# Mutating a minibinder against a KEOPS Pcc1-like subunit

How can a small protein hold a surface that combines an exposed strand edge, oily helices and scattered charges? The edge offers backbone hydrogen bonds, the helices offer nonpolar packing, and the charges need either partners or water. This is the problem posed by the Pcc1-like subunit of the KEOPS complex from Ignisphaera aggregans. All structures and binding effects described here are computed, and none has been measured.

Target sequence: MAIEVPFDYENLCLGVLNAVKPDNITAPSGIEIEMECRNAVLRITVRGFDVGILTIRNTVDDIFMHLLSAYRVLQILTK

Starting binder, 83 residues: GKKVYDFDFTHRVPIDGLEGAADEVLADMVAADPDALLEEVGSAERDDALRRLAYSALTRKEERVKDDPAMVARIKELKAKLQ

The two are predicted to dock like this:
Amino acid sequence: MAIEVPFDYENLCLGVLNAVKPDNITAPSGIEIEMECRNAVLRITVRGFDVGILTIRNTVDDIFMHLLSAYRVLQILTK
Amino acid sequence: GKKVYDFDFTHRVPIDGLEGAADEVLADMVAADPDALLEEVGSAERDDALRRLAYSALTRKEERVKDDPAMVARIKELKAKLQ
Repeated sequence: MAIEVPFDYENLCLGVLNAVKPDNITAPSGIEIEMECRNAVLRITVRGFDVGILTIRNTVDDIFMHLLSAYRVLQILTK
Repeated sequence: GKKVYDFDFTHRVPIDGLEGAADEVLADMVAADPDALLEEVGSAERDDALRRLAYSALTRKEERVKDDPAMVARIKELKAKLQ
């Protein structure tokens, strides 16, 4: 499945993407995560291989908390 | 192992709406494959927290699809199995 998070401009999207990079998210074995910015929209693709849907949900929740944290930090730094 | 979850839906959510959005994602996964949820919450004692999470996610989905009686009936059926 995919999650799309729009931003006001591309550099804000890229800043959040770079701050969160997949190696900063601890994903269980069998979860594949892809992230990209396109037209100021952060698109996150998540696939599960031999894992439960509650594991996928918890991984998605972790991604969301990291995105929020990165966004809040970037807003402070760019005030 | 042959279980692959690659759901065919997209959630669009503003950055300010990300807190709690994972439950909406869970609800859509359950709607797409209800048996996947039931298989995962089979152990009563170990999974009380998971039962509550699944019940909450299904309640949110029920509210969003309230104009689809077949889906509401299916969701109520799943919620009953979690209690």

Each trial mutates the best design so far, called the parent, and is compared with it.

## K2P/D28E

Q: With K2P/D28E, is predicted binding tightened or loosened?

A: Tightened, by the look of it, and this becomes the parent. Binder loop position 2 only grazes target D50 as either lysine or proline, while position 28, in the first helix, has no lasting contact either way. The contacts do not explain the gain, though proline may stiffen the loop.

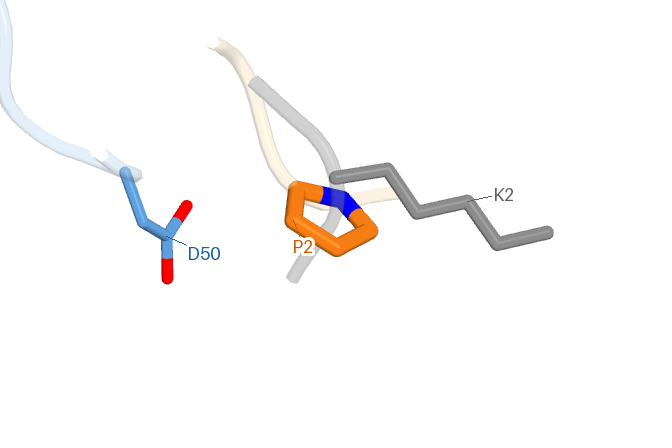
K2P near target D50, with the old side chain gray, the new one orange and target residues blue. Here and below, any dashes link polar atoms that lie close in one sampled model; the text goes by what most predictions agree on, which may be fewer bonds.

## Y5Q/F7L/T10L

Q: What would you expect Y5Q/F7L/T10L to do to binding strength?

A: Probably weaken it, so the parent stays. In the binder's opening loop, Q5 keeps the backbone bond to target G48 and adds one to the backbone of V51, but leaves G52 and I53. L7 loses the phenylalanine's packing against target M1 and I53. On the strand, L10 meets target A2 and E4 as threonine did. Removing the aromatic rings plausibly leaves nonpolar surface uncovered.

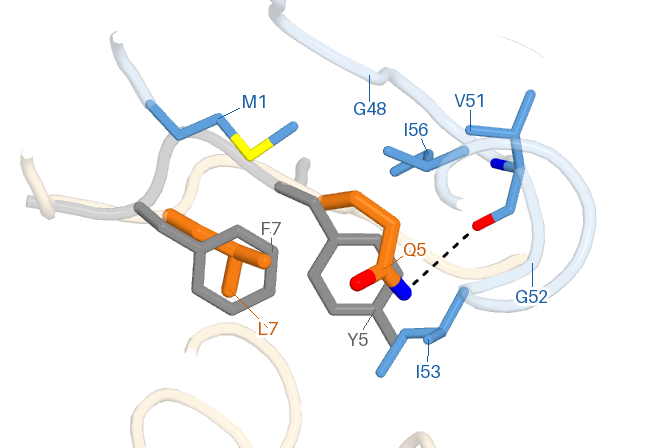
Y5Q and F7L with target M1, G48, V51, G52, I53 and I56.

## R12Y/V13M/E19R

Q: Should R12Y/V13M/E19R be considered a predicted downgrade from the parent?

A: Yes, a downgrade, and it is dropped. On the binder's strand, Y12 gives up arginine's salt bridge to target E4, while M13 keeps its backbone bond and adds packing against target I3 and F64. Loop position 19 stays peripheral. The added packing may not repay the lost charge pair.

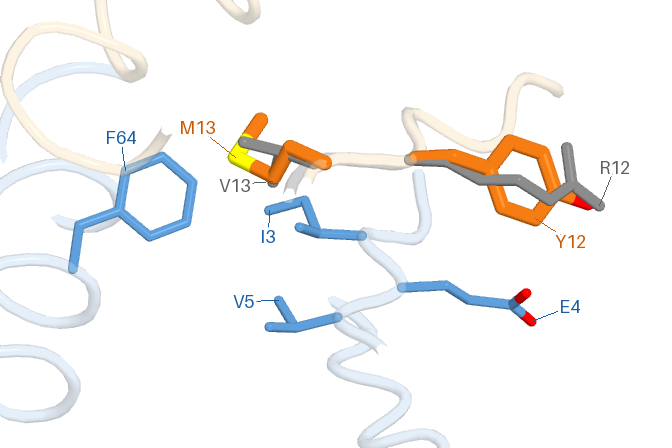
V13M and R12Y with target I3, E4, V5 and F64.

## P2K/F7V/H11F

Q: Does P2K/F7V/H11F tighten or loosen the modelled binding?

A: It appears to loosen it, and the parent stands. Binder K2 still only brushes target D50, and F11 retains the strand's backbone bonds to target A2 and E4. V7, like leucine earlier, no longer rests against target M1 or I53. That may matter more than a new salt bridge between binder E19 and target R72, but this trial also undoes the proline.

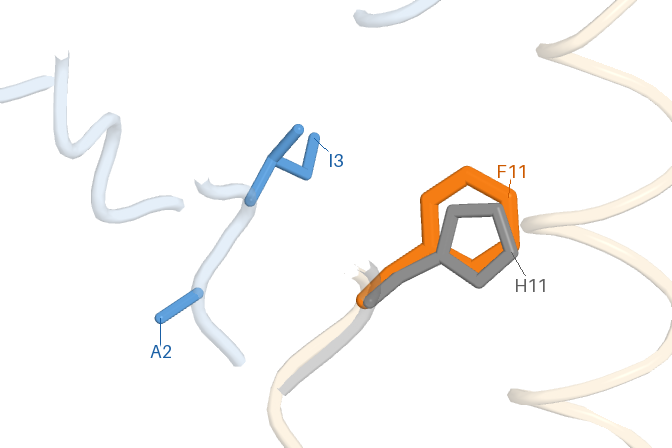
H11F beside target A2 and I3.

## F7Y/E45N/D47V

Q: What is F7Y/E45N/D47V expected to do to binding, if anything?

A: Probably strengthen it, and all three mutations are carried forward. Binder Y7 keeps both the backbone bond and the packing with target M1, although it and Y5 lose touch with target I53. Positions 45 and 47, in the third helix, shed negative charges without engaging the target. No new contact accounts for the gain, but a ring against M1 now looks more relevant than reaching I53.

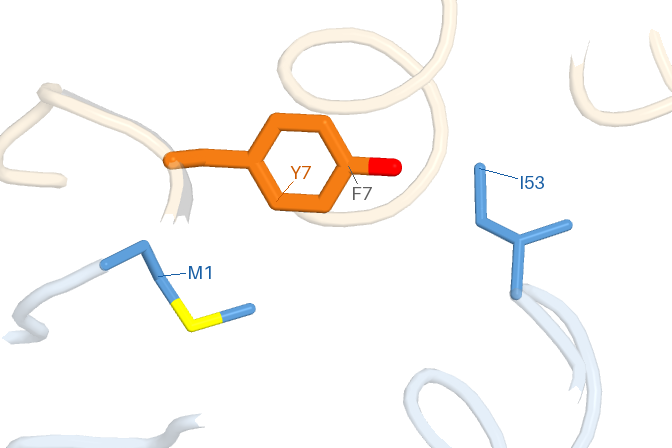
F7Y with target M1 and I53.

## L26Y/E40K

Q: Would the predictions count L26Y/E40K as a downgrade?

A: Yes, a large one, so it is set aside. Y26, in the binder's first helix, covers target I53, L54 and R57 just as leucine did. In the second helix, E40 lay against target G52 to L54 and hydrogen-bonded to the backbone of I53 and L54, whereas K40 only skims V51. A carboxylate can accept bonds from the free NH groups at the start of a helix and lysine cannot, which may explain the loss.

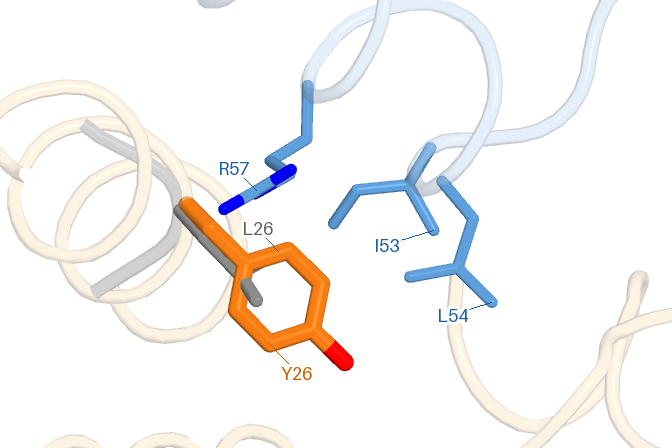
L26Y with target I53, L54 and R57.

## P2D/F9L

Q: With P2D/F9L, is computed binding tighter or looser?

A: Much looser, it seems, and the parent is kept. Binder P2, which sits against target D50 in this parent, becomes an aspartate close to that like charge. On the strand, L9 loses the phenylalanine's packing with target M1 and its backbone bond to A2. Repulsion and poorer strand pairing could both contribute.

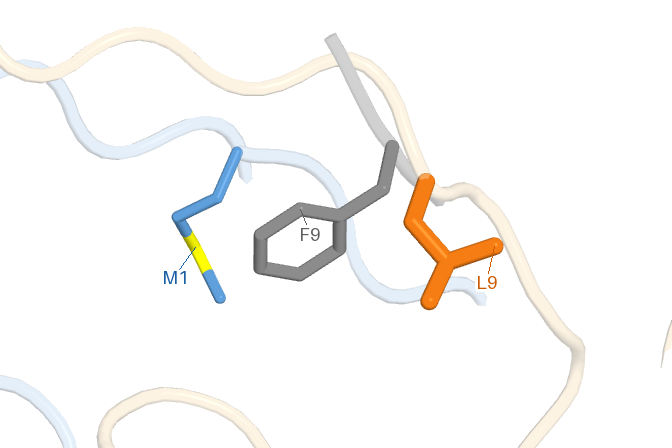
F9L beside target M1.

## Y5P/H11F/L18R

Q: How would you expect Y5P/H11F/L18R to affect binding?

A: Probably weaken it greatly, so it is discarded. Proline has no backbone NH to donate, and binder P5 loses the bond to target G48 along with packing on G48, V51 and I56. F11 adds contact with target I3. Loop residue R18 keeps target F64 but leaves L67, bringing a charge to an oily patch. Positions 5 and 18 are the likelier causes.

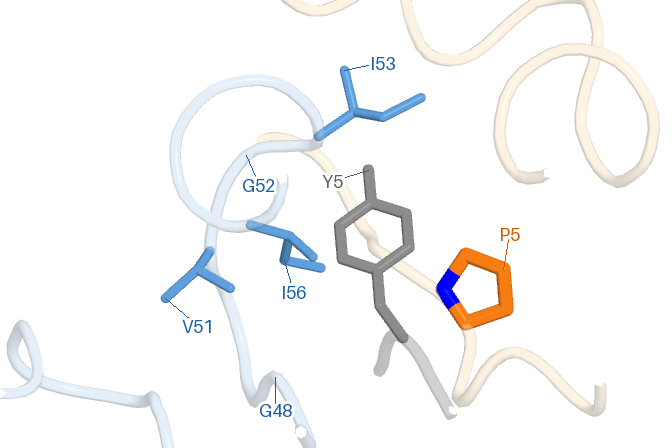
Y5P with target G48, V51, G52, I53 and I56.

## K3H/L18M/E40I

Q: Is K3H/L18M/E40I a predicted step down from the parent?

A: Yes, a step down, and it is not kept. Binder H3 preserves the loop's backbone bond to target D50, and M18 trades target L67 for V5 while staying on F64. I40 cannot make the glutamate's hydrogen bonds and hardly reaches target I53 and L54. Binder L37 and L50 also leave L54, suggesting a looser hold on this end of the target helix.

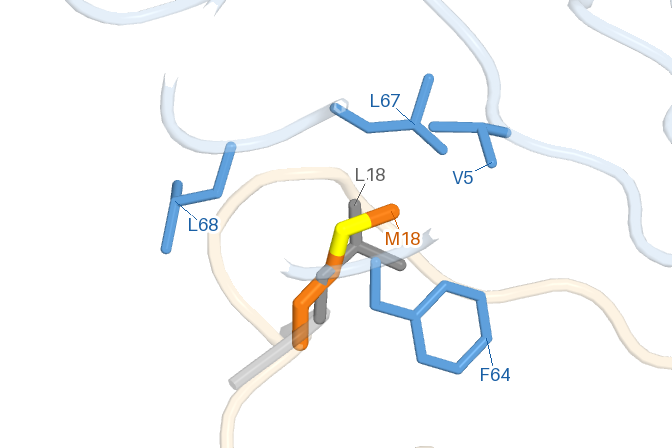
L18M with target V5, F64, L67 and L68.

## L18F/D23L

Q: Does L18F/D23L leave predicted binding tightened or loosened?

A: Sharply loosened, by the look of it, and the parent remains. In the parent, binder L18 rests on target F64 and L67, and D23, in the first helix, forms a salt bridge with target R57. Leucine cannot supply that charge. The variant has no reliable modelled placement, however, so its contacts cannot be read.

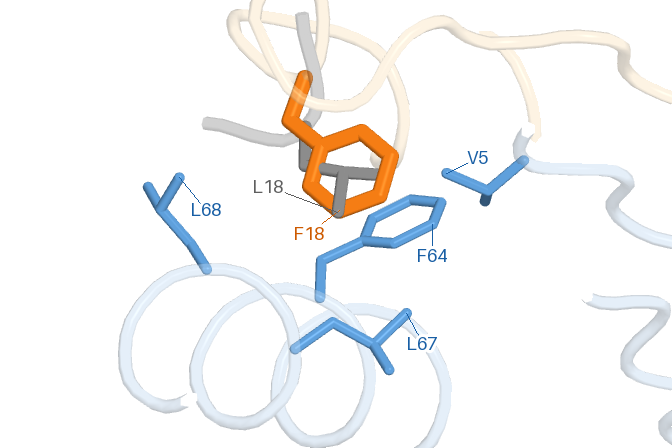
L18F with target V5, F64, L67 and L68.

## A36K/E40S/L50F

Q: What change in binding strength would you expect from A36K/E40S/L50F?

A: Probably a steep drop, so the parent is unchanged. In the binder's second helix, K36 loses alanine's faint contact with target I53, and S40 loses the bonds to the backbone of I53 and L54, perhaps being too short. In the third helix, F50 adds target I53 to its contact with L54, but binder L26 and L37 slip off L54. Again, losing E40 accompanies a poorer prediction.

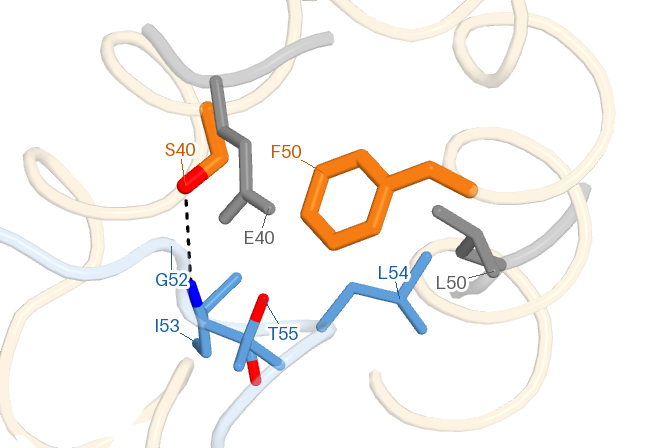
E40S and L50F with target G52, I53, L54 and T55.

## F9H/V41Y

Q: Should F9H/V41Y be regarded as a downgrade in modelled binding?

A: Yes, a substantial one, and it is dropped. Binder H9 keeps the backbone bond to target A2 but loses the packing with M1. Y41, in the second helix, gains target I53 where valine only grazed L54. Histidine is smaller and more polar than phenylalanine, so it may be a poor partner for methionine, though the bulkier Y41 could share the blame.

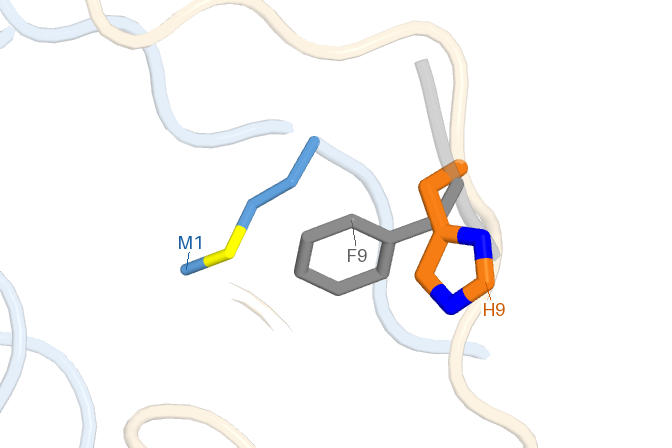
F9H beside target M1.

## L18V/A22F/L50V

Q: With L18V/A22F/L50V, does the predicted grip tighten or loosen?

A: It seems to loosen considerably, and the parent stays. The shorter binder V18 keeps target F64 but loses L67, and V50 no longer reaches target L54. In the first helix, alanine at 22 lay against target R57 and D61, while F22 spreads across M1, I56, R57 and V60. Binder Y7, V25 and L26 each lose packing, so the new ring may crowd its neighbors.

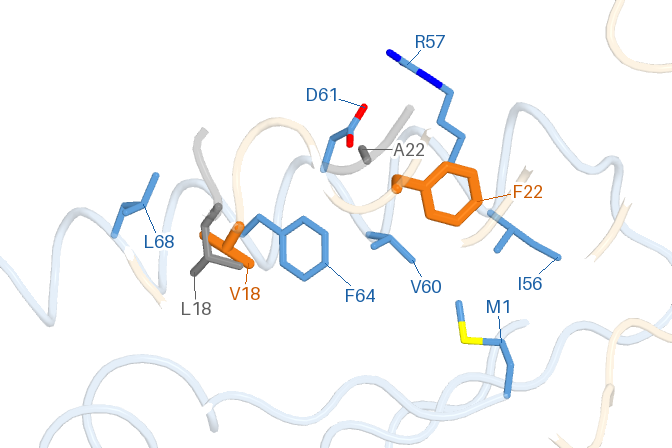
A22F and L18V with target M1, I56, R57, V60, D61, F64 and L68.

## P2N/F9L/A36V

Q: What should we expect P2N/F9L/A36V to do to binding?

A: Probably weaken it a great deal, so it is left behind. Binder N2 has only a glancing contact with target D50, as V36 does with target I53. L9 keeps its backbone bond to target A2 this time, yet both it and Y7 lose M1. With no added charge at position 2, uncovered M1 is a plausible common thread in the position 9 trials.

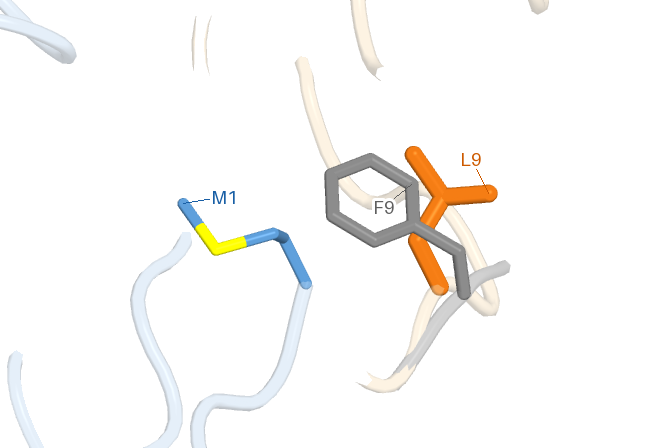
F9L next to target M1.

## R12M/I15G/L18F

Q: Does R12M/I15G/L18F rate as a predicted downgrade?

A: Yes, a severe one, and the parent holds. Binder M12 loses the salt bridge to target E4, and neighboring V13 loses its backbone bond there. Loop residue G15 gives up all of isoleucine's packing against target V5, F7, L68 and Y71. F18 adds target V5 and L68 to F64 and L67, apparently without making up for those losses.

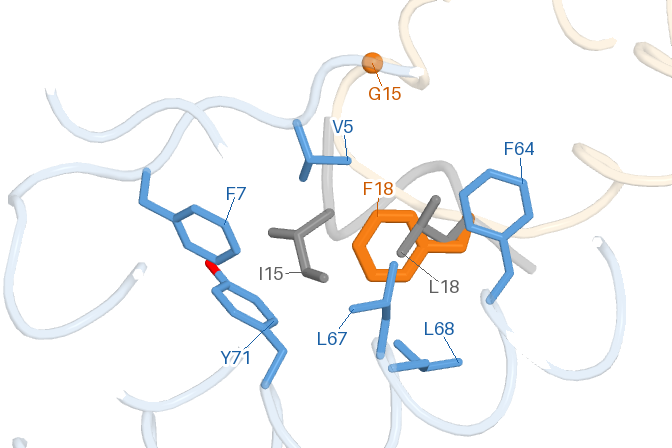
L18F and I15G with target V5, F7, F64, L67, L68 and Y71.

## L38A/S43G

Q: With L38A/S43G, is computed binding tightened or loosened?

A: Tightened, by the look of it, and both mutations are kept. Neither binder position 38, in the second helix, nor 43, in the following loop, has a stable target contact before or after, and binder I15 even loses target L68. The contacts leave the gain unexplained, although a change in how the binder's helices settle is possible.

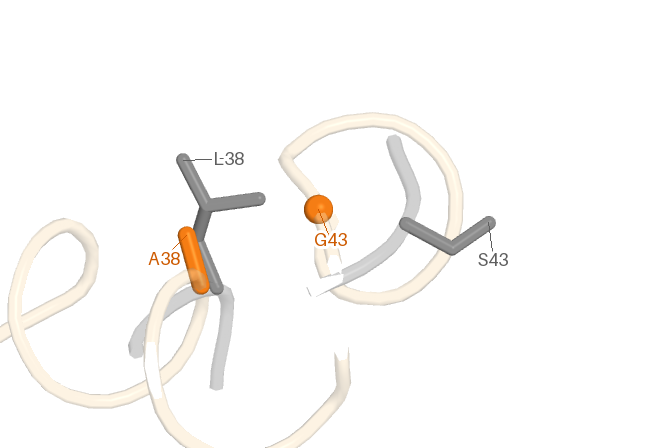
L38A and S43G, with the old binder laid onto the new pose and no target residue close enough to draw.

## The resulting design

The best design combines K2P/D28E, F7Y/E45N/D47V and L38A/S43G. It is predicted to bind far better than the starting binder, with a confidently modelled interface.

Final sequence: GPKVYDYDFTHRVPIDGLEGAADEVLAEMVAADPDALAEEVGGANRVDALRRLAYSALTRKEERVKDDPAMVARIKELKAKLQ

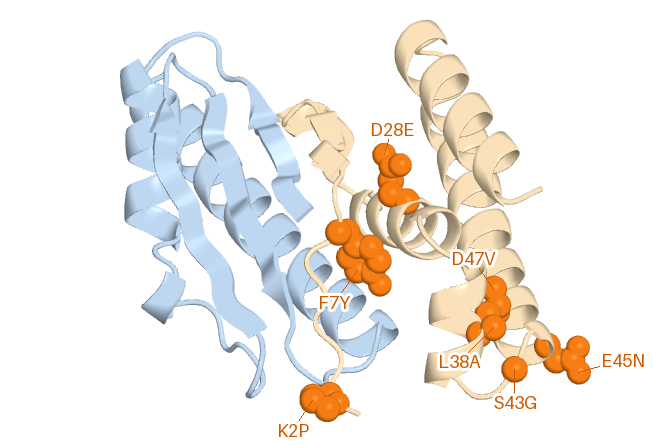
The final complex, with the target pale blue, the binder pale orange and side chains that differ from the start as orange spheres.

## What this target wants from a binder

The predictions favor continuous backbone pairing, with binder positions 3 and 5 bonded to target D50 and G48, and positions 7, 9, 11 and 13 bonded to target M1, A2 and E4. They favor tyrosine at 5 against target V51 and I56, and phenylalanine or tyrosine at 7 together with F9 against target M1.

Nonpolar side chains cover the target's helices. Binder I15 meets Y71, L18 and V25 meet F64, and L26, M29, L37 and L50 gather around I53 and L54, with a small alanine at 22. Binder D6, R12 and D23 supply opposite charges for target R47, E4 and R57. Every variant replacing binder E40 fared worse, although that residue is not among the final model's main contacts.

The predictions argue against proline at 5, glycine at 15, removing the rings at 7 and 9, breaking the salt bridges, or placing an acid beside target D50. Extra bulk did not reliably help, and most retained mutations lie outside the interface. Because mutations always came in groups, each single-position preference remains an inference.